# Side-chain recognition between a nanobody and a MarR family regulator

The target is a MarR family transcriptional regulator from Actinomycetes: MLAQLGAHAAGRFGERVGALGLAPPDVGLLRMIAMEPGRSQRSLAADLGVVPSRVVALIDNLEQKGFVERRRSVEDRRHHELYVSEGGRRALEGVREVAAAHEDELFAALDEEDRVRLTALLGRIAEQQGLTPGVHPGYRNLPKRAGGRPN

The starting binder is a 122-residue nanobody (VHH): QVQLQESGGGSVQAGGSLKLSCAASGRTFSRAGLGWFRQAPGQDREFVATIAPEGVTIYADSVKGRFTISRDNAKNTGYLQMNSLKPEDTAVYYCAALEYSLSRGGTLYDYWGQGTQVTVSS

In silico complex, binder last:
Amino acid sequence: MLAQLGAHAAGRFGERVGALGLAPPDVGLLRMIAMEPGRSQRSLAADLGVVPSRVVALIDNLEQKGFVERRRSVEDRRHHELYVSEGGRRALEGVREVAAAHEDELFAALDEEDRVRLTALLGRIAEQQGLTPGVHPGYRNLPKRAGGRPN
Amino acid sequence: QVQLQESGGGSVQAGGSLKLSCAASGRTFSRAGLGWFRQAPGQDREFVATIAPEGVTIYADSVKGRFTISRDNAKNTGYLQMNSLKPEDTAVYYCAALEYSLSRGGTLYDYWGQGTQVTVSS
Repeated sequence: MLAQLGAHAAGRFGERVGALGLAPPDVGLLRMIAMEPGRSQRSLAADLGVVPSRVVALIDNLEQKGFVERRRSVEDRRHHELYVSEGGRRALEGVREVAAAHEDELFAALDEEDRVRLTALLGRIAEQQGLTPGVHPGYRNLPKRAGGRPN
Repeated sequence: QVQLQESGGGSVQAGGSLKLSCAASGRTFSRAGLGWFRQAPGQDREFVATIAPEGVTIYADSVKGRFTISRDNAKNTGYLQMNSLKPEDTAVYYCAALEYSLSRGGTLYDYWGQGTQVTVSS
């Protein structure tokens, strides 16, 4: 039951954020840049545990959509500093909106008390399992390692 | 294999209105997001608006209240109604169809039209 429900929820969420022009990794990348404006592509690759060329490709796509801006470093003009654009901030706001809609669809059979209780129970399990406790209202996905999820 | 064609661009005086259309062919895009982006000469491409299949919309601050995005899934067509146009809105406007599917390897499919010119004179 839990594995089937989790796969369904992940697929539906990916479709919803995809309609905004963001794959789940793109949302994570945008959030990382928003939390630390001006960071380098190399620092992102290190945090994600991936080769730099992978991050460059993801950033190129986001820049093409106008969600991320590259600016040359004041200290070293051979390096770029990354910023979330106005469009990128709007895209992240949209993610929060579709995450709310996703949650309402997924939990339509539950009233508010049951949803609060379920969230608390799932949070306890996630903490015990050592998962990232990014249970914000709406979508959050923080890539910690190369490859992301266990299969 | 989605092909997108923008139309409705042209020249208009400041304060005027235009309605852009984006027609999809080859496959339905009723499950894809529809987006409008724009690029002025010498500038980066800029997000304008998106609309999800269910009707959730997002607008850039620069166009909010003046532009309205909509879609007609039966006709595989999207629209951008642009009102109260300003010279700063002058750009090539691009339609995009955006779809993510786990069943197809978890890949985001980006389909772009060729763009339509919008020119707003003062």

Residues are numbered sequentially along each chain, without an antibody numbering scheme. All structures and binding effects described here are computed and would need confirmation by experiment.

## The site

The target offers a largely helical surface with several glycines, whose lack of a side chain lets a partner approach the backbone closely. The binder's CDR3 covers the stretch from target Ala10 to Pro24, while CDR2 reaches target Arg16, Leu20, Arg90, Gly94 and Val98. The framework also takes part, resting against target Gln64, Lys65, Phe67 and Gly87. Salt bridges join binder Glu54 to target Arg16, binder Asp61 to target Arg90, and binder Asp110 to target Lys65.

Each mutant carries substitutions in the binder and is compared with the current lead, the best design so far. Initially this is the starting nanobody.

## Val56Leu and Asp110Phe

The Val56Leu/Asp110Phe mutant is predicted to bind less well than the current lead and is set aside. In the lead, Val56 of CDR2 touches target Val98, and Asp110 of CDR3 pairs with target Lys65. The mutant cannot be placed reliably on the target. Phenylalanine cannot form a salt bridge, which is a plausible cost, although the longer Leu56 may also contribute.

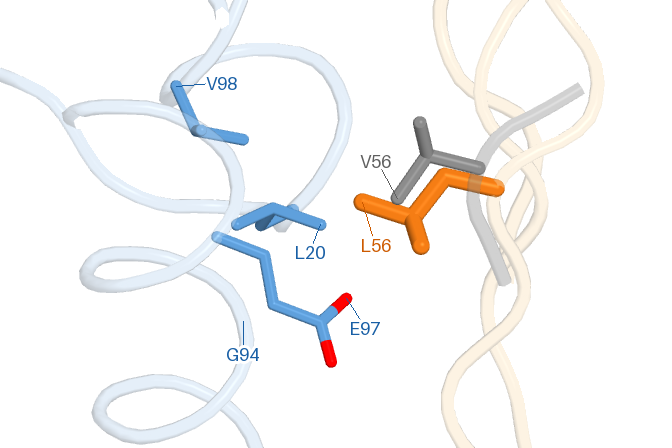
Val56Leu near target Leu20, Gly94, Glu97 and Val98, with the old side chain gray, the new one orange and the target's residues blue. Each close-up shows one of several predicted models, with close polar atoms joined by dashes; only those that persist from model to model count as bonds in the text.

## Ile58Leu and Leu108Asp

With Ile58Leu and Leu108Asp, the predicted interaction is undermined, and no dependable binding mode emerges. Ile58 of CDR2 lies against target Leu20, Arg90 and Gly94, while Leu108 of CDR3 covers target Gly18, Gly21 and Leu22. Burying a carboxylate on that uncharged patch is probably costly, but the pair does not separate the two effects.

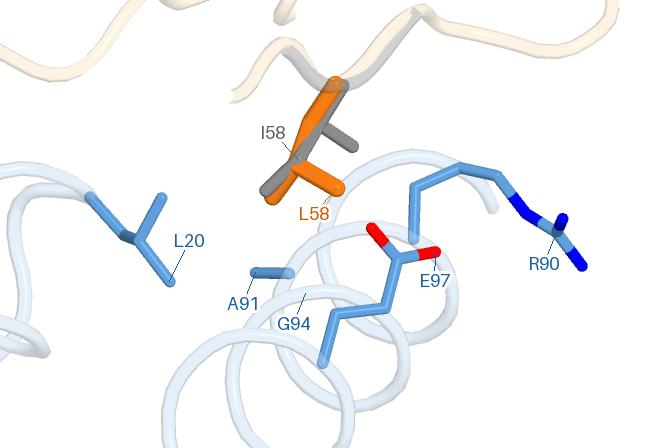
Ile58Leu beside target Leu20, Arg90 and Gly94, overlaid on the lead's pose.

## Gly33Lys and Ile58Glu

For Gly33Lys with Ile58Glu, the computed verdict is a loss. Gly33 of CDR1 only grazes target Ala19, and Ile58 supplies nonpolar contact with target Leu20. Both become charged, and the mutant's position is uncertain. Glutamate might in principle pair with target Arg90, but it is a poor neighbor for leucine.

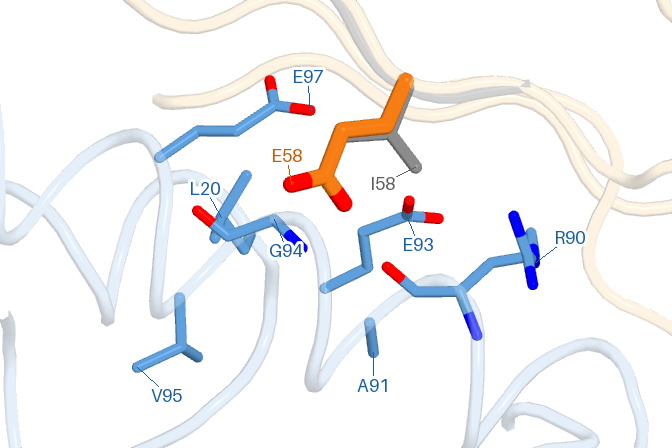
Ile58Glu among target Leu20, Arg90, Gly94 and Glu97, overlaid on the lead's pose.

## Gly33Arg and Leu108Val

When the binder carries Gly33Arg and Leu108Val, its predicted affinity falls. The new contacts cannot be defined. Arginine may crowd target Ala19, and the shorter valine may fail to span the surface from target Gly18 to Leu22.

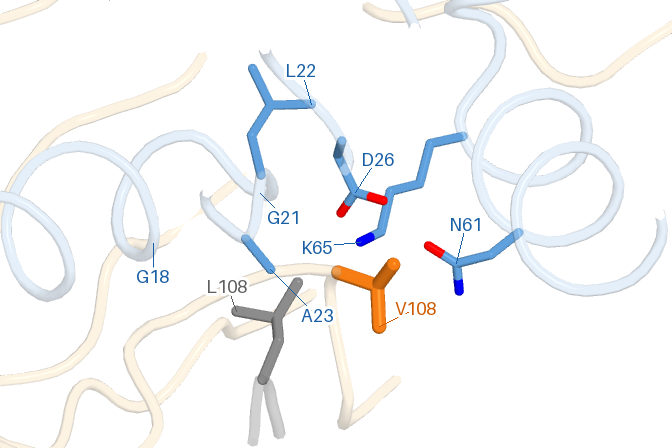
Leu108Val near target Gly18, Gly21 and Leu22, overlaid on the lead's pose.

## Gly33Asp

The Gly33Asp mutant is modelled as a poorer binder than the current lead, with no trustworthy placement. This substitution stands alone, so position 33 is itself sensitive. Since mutants with either charge here fare badly, limited room or the cost of burying a charge near target Ala19 is a likelier explanation than the sign of that charge.

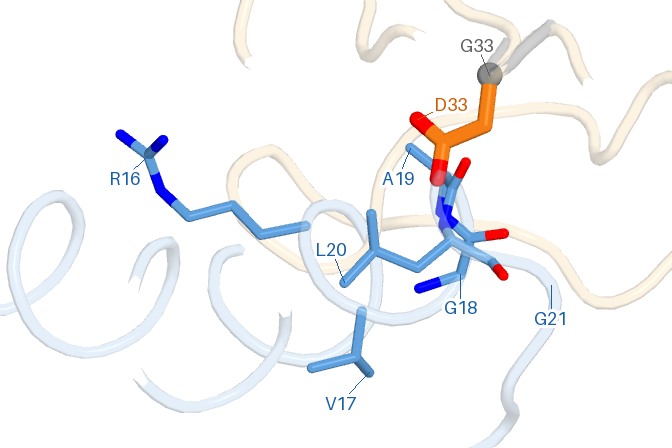
Gly33Asp near target Gly18, Ala19 and Leu20, overlaid on the lead's pose.

## Tyr100Lys

Tyr100Lys is expected to weaken the interaction. The CDR3 tyrosine lies across target Gly14, Ala23 and Pro24, a surface well suited to a flat ring. A flexible, charged lysine probably cannot replace that broad contact, and the mutant finds no clear orientation.

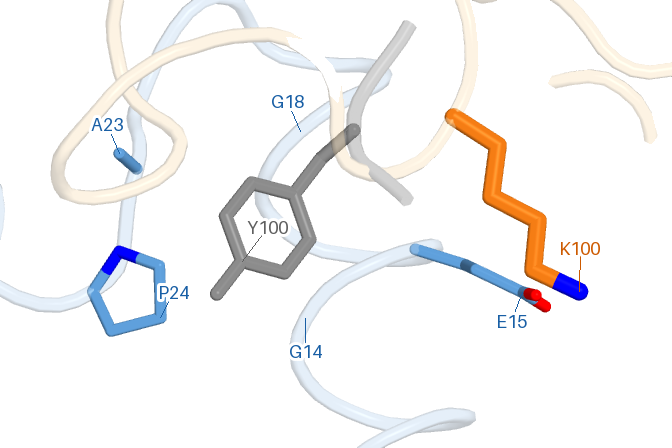
Tyr100Lys beside target Gly14, Ala23 and Pro24, overlaid on the lead's pose.

## Glu54Lys

Glu54Lys registers as a predicted loss. Reversing this CDR2 charge removes the acidic partner of target Arg16 and could replace attraction with repulsion. The resulting complex is too uncertain to show where the lysine settles.

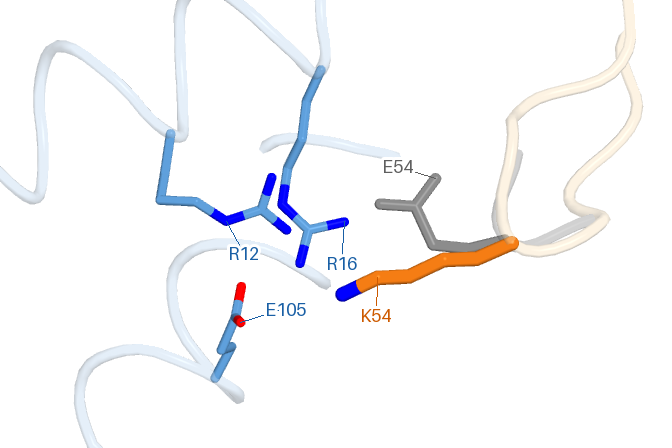
Glu54Lys near target Arg12, Arg16 and Glu105, overlaid on the lead's pose.

## Tyr100Leu and Leu102Phe

With Tyr100Leu and Leu102Phe in place, the computed affinity drops and the binding geometry is unresolved. Position 100 again loses its ring, this time to a nonpolar residue, which hints that shape matters there. However, the CDR3 leucine that touches target Ala10 and Gly11 grows bulkier at the same time and could be responsible.

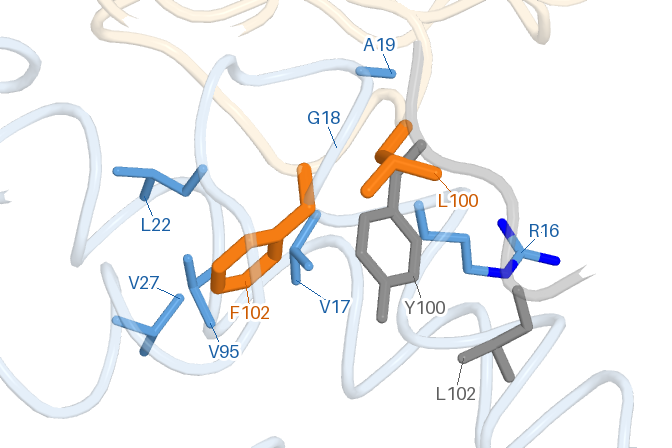
Tyr100Leu and Leu102Phe overlaid on the lead's pose, with target Arg16, Gly18, Ala19 and Leu22 among the residues drawn.

## Gly33Val and Thr50Trp

The Gly33Val/Thr50Trp mutant is predicted to be a worse binder than the current lead. Gly33 and the CDR2 residue Thr50 both skim target Ala19, and Thr50 also brushes target Leu20. Enlarging them yields no credible complex, suggesting that light contact need not mean spare room.

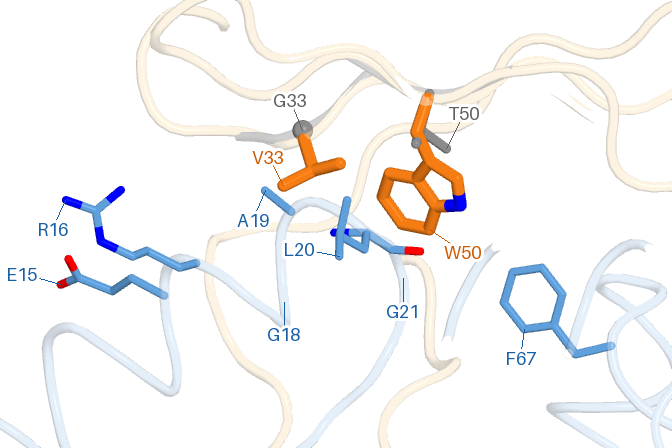
Thr50Trp and Gly33Val near target Ala19, Leu20 and Phe67, overlaid on the lead's pose.

## Leu108Phe

Leu108Phe impairs the modelled interaction, leaving the binder without a well-defined position. Phenylalanine remains hydrophobic but is larger and more rigid than leucine. The patch at target Gly18, Gly21 and Leu22 therefore seems to select for shape as well. The starting nanobody remains the lead.

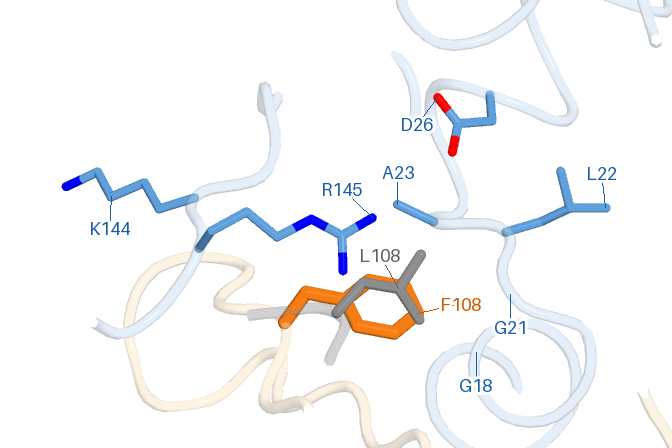
Leu108Phe beside target Gly18, Gly21, Leu22 and Ala23.

## Leu98Phe

For Leu98Phe, the computed verdict is a large gain, and this mutant becomes the current lead. At this CDR3 position, leucine touches target Gly21, whereas phenylalanine keeps that contact and extends to target Lys65. The ring plausibly fills the space between the exposed glycine backbone and the lysine's hydrocarbon chain. Its neighbors adjust: Leu108 picks up target Ala23 as Tyr100 releases it, and Leu102 leaves target Ala10.

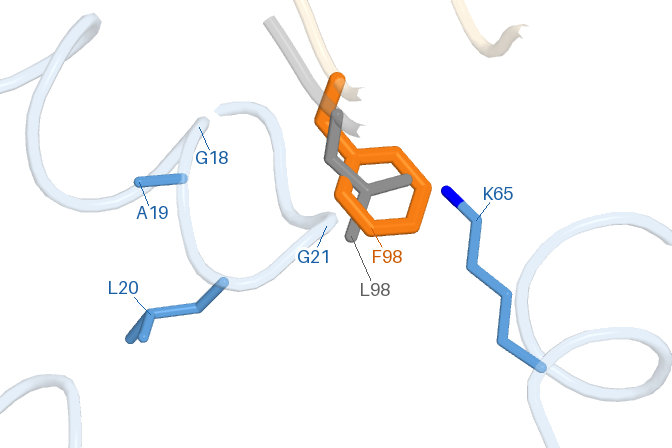
Leu98Phe with target Leu20, Gly21 and Lys65.

## Ile58Leu and Leu102Pro

When Ile58Leu and Leu102Pro are introduced, the predicted affinity rises, and both are carried forward. In the lead, Ile58 now meets only target Leu20 and Gly94, and leucine adds target Arg90. Pro102 trades leucine's contact with target Gly11 for a glancing approach to Gly11 and Glu15. Proline could help by stiffening CDR3, but neither substitution can be credited separately.

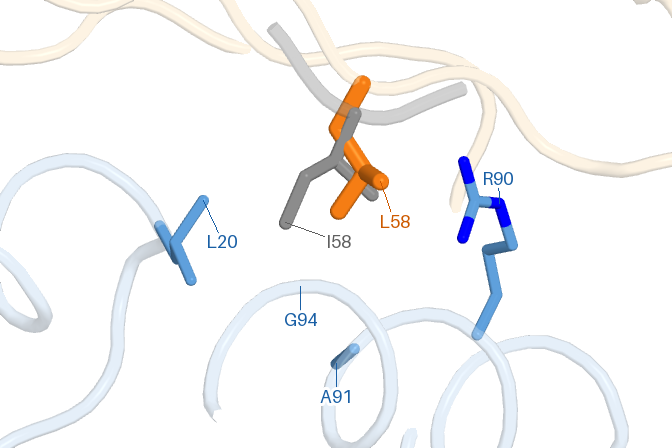
Ile58Leu against target Leu20, Arg90, Ala91 and Gly94.

## Leu108Trp

The Leu108Trp mutant is expected to bind less well than the current lead and is not retained. Tryptophan keeps leucine's contacts with target Gly18, Gly21, Leu22 and Ala23 and reaches Pro24. Binder Asp61 also gains a backbone hydrogen bond to target Glu86, and Pro102 settles against target Glu15. However, binder Asp110 loses both its hydrogen bond to target Asn61 and its salt bridge to Lys65. The extra bulk apparently disturbs polar contacts worth more than those it adds.

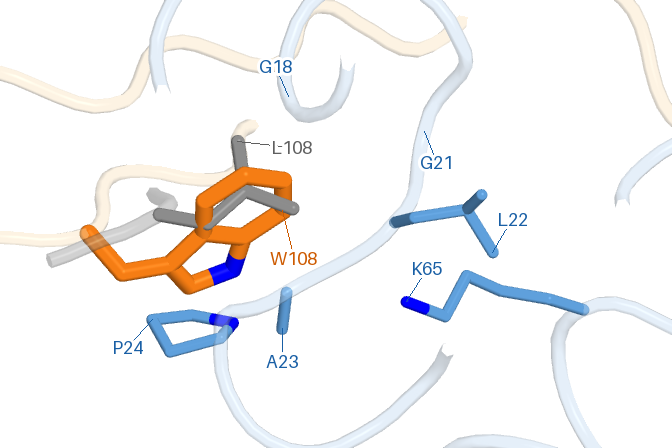
Leu108Trp with target Gly18, Gly21, Leu22, Ala23, Pro24 and Lys65.

## Ala52Ser and Val56Phe

Ala52Ser and Val56Phe together reinforce the predicted interaction, giving a new lead. In CDR2, Ser52 grazes target Ala19 just as alanine does. Val56 has by now no persistent target contact, whereas Phe56 lies against target Leu20, Gly94, Glu97 and Val98. A ring filling this largely nonpolar hollow is the likelier source of the gain, although it is not tested alone.

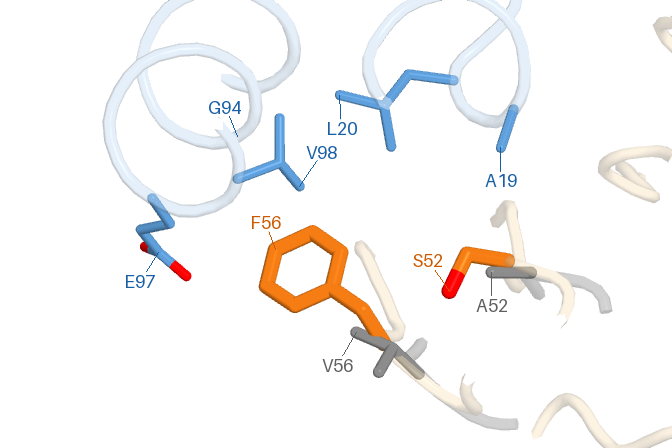
Val56Phe and Ala52Ser near target Ala19, Leu20, Gly94, Glu97 and Val98.

## Leu58Ile

The reversion Leu58Ile is computed to be roughly neutral, so the lead keeps leucine. Leu58 here contacts target Arg90 and Gly94, and isoleucine adds Leu20 without evident benefit. Either isomer seems to serve. This hints that Pro102 mattered more in the earlier pair, though the surrounding sequence has since changed.

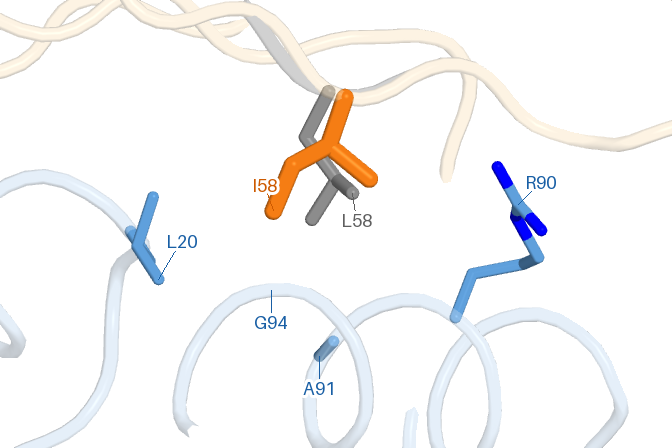
Leu58Ile beside target Leu20, Arg90, Ala91 and Gly94.

## Phe56Arg and Leu108Val

With Phe56Arg and Leu108Val, the predicted affinity falls sharply and no convincing complex forms. Arginine replaces the ring next to target Leu20 and Val98 with a charge, while valine shortens the side chain over target Gly18, Gly21, Leu22 and Ala23. Any attraction to target Glu97 evidently fails to compensate, and either substitution could dominate the loss.

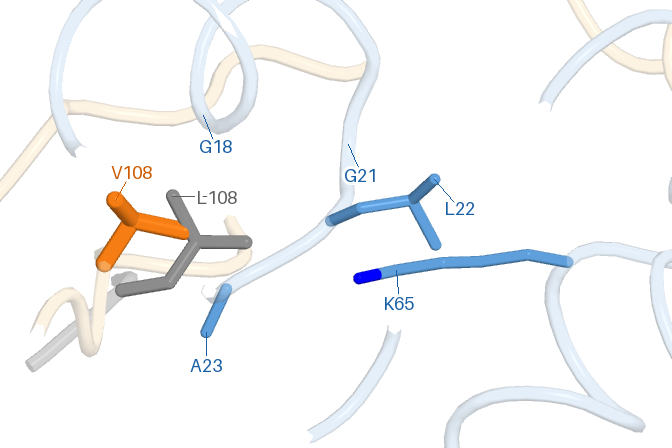
Leu108Val near target Gly18, Gly21, Leu22 and Ala23, overlaid on the lead's pose.

## Phe98Tyr and Pro102Arg

The Phe98Tyr/Pro102Arg mutant is modelled as a far poorer binder than the current lead, and its placement is unreliable. Tyrosine adds a hydroxyl to the ring lying against target Gly21 and Lys65, where it may lack room or a partner. Arginine removes proline's backbone constraint near target Gly11. These possible costs cannot be separated.

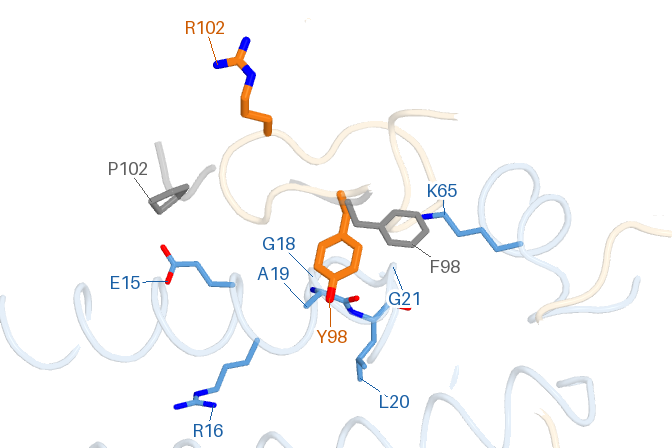
Phe98Tyr and Pro102Arg overlaid on the lead's pose, with target Glu15, Gly21 and Lys65 among the residues drawn.

## Gly33Ser and Phe56Ile

Gly33Ser and Phe56Ile severely weaken the predicted interaction, and the lead is unchanged. Ser33 presses against target Ala19, but Ile56 holds none of the ring's contacts, and the binder shifts. Thr50 closes on target Ala19 and Leu58 on Leu20, while binder Asp44 approaches the like-charged target Glu69. Framework residues Phe37, Arg45 and Phe47 lose target Lys65, Gln64 and Phe67, respectively. Crowding at position 33, loss of the ring, or both may drive the movement.

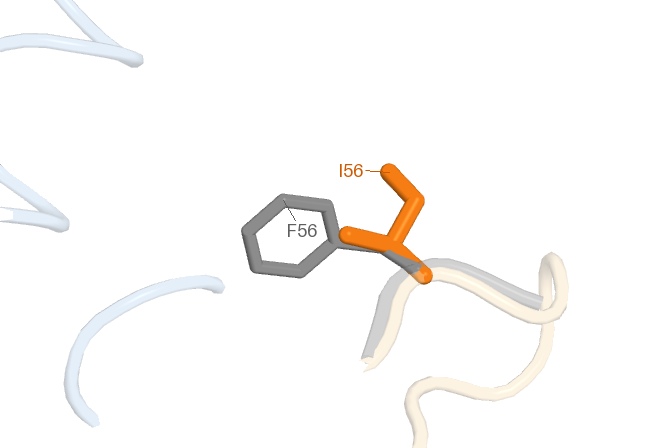
Phe56Ile with the lead overlaid on the mutant's pose, where no target residue is close enough to be drawn.

## The resulting design

The best design carries Ala52Ser, Val56Phe, Ile58Leu, Leu98Phe and Leu102Pro. It is predicted to bind far better than the starting nanobody, through a confidently modelled interface.

Its sequence is: QVQLQESGGGSVQAGGSLKLSCAASGRTFSRAGLGWFRQAPGQDREFVATISPEGFTLYADSVKGRFTISRDNAKNTGYLQMNSLKPEDTAVYYCAAFEYSPSRGGTLYDYWGQGTQVTVSS

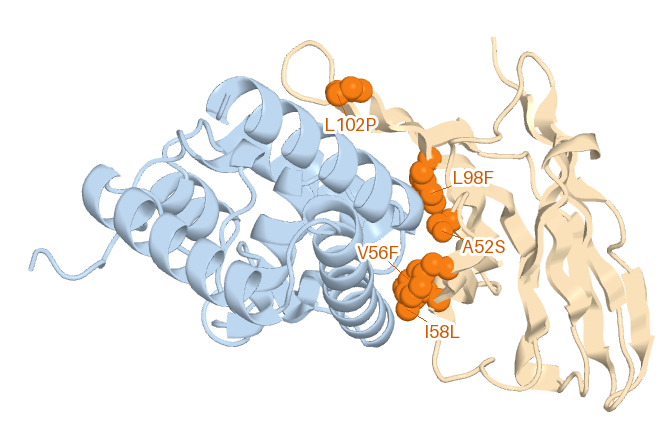
The whole final complex, with the target pale blue, the binder pale orange and the side chains that differ from the start as orange spheres.

## What the target wants from a binder

The predictions favor flat, nonpolar side chains over the target's glycine-rich surfaces. The clearest case is binder Phe98, spanning target Gly21 and Lys65. Phe56 appears to suit the hollow at target Leu20, Gly94, Glu97 and Val98, and Tyr100 covers target Gly14, Glu15 and Pro24. Position 108 prefers leucine among the residues tried, while position 58 accepts leucine or isoleucine. Ser52 and Pro102 belong to improved mutants, but their individual value is unproven.

Around this core, the models favor keeping binder Asp110 paired with target Asn61 and Lys65. Binder Asp61 forms a salt bridge with target Arg90, as binder Arg31 does with target Glu15, and the backbone bond from binder Tyr59 engages target Arg90 too. Framework residues Phe37, Arg45, Phe47 and Trp112 support the interface around target Gln64, Lys65 and Phe67.

The predictions argue against replacing binder Gly33, placing an aromatic ring at 108, or introducing charges at the nonpolar contacts. Lysine at 54 is also disfavored in the starting design, although the Glu54 salt bridge is not among the final contacts. Added bulk seems to help where it fills open space while preserving the neighboring polar interactions.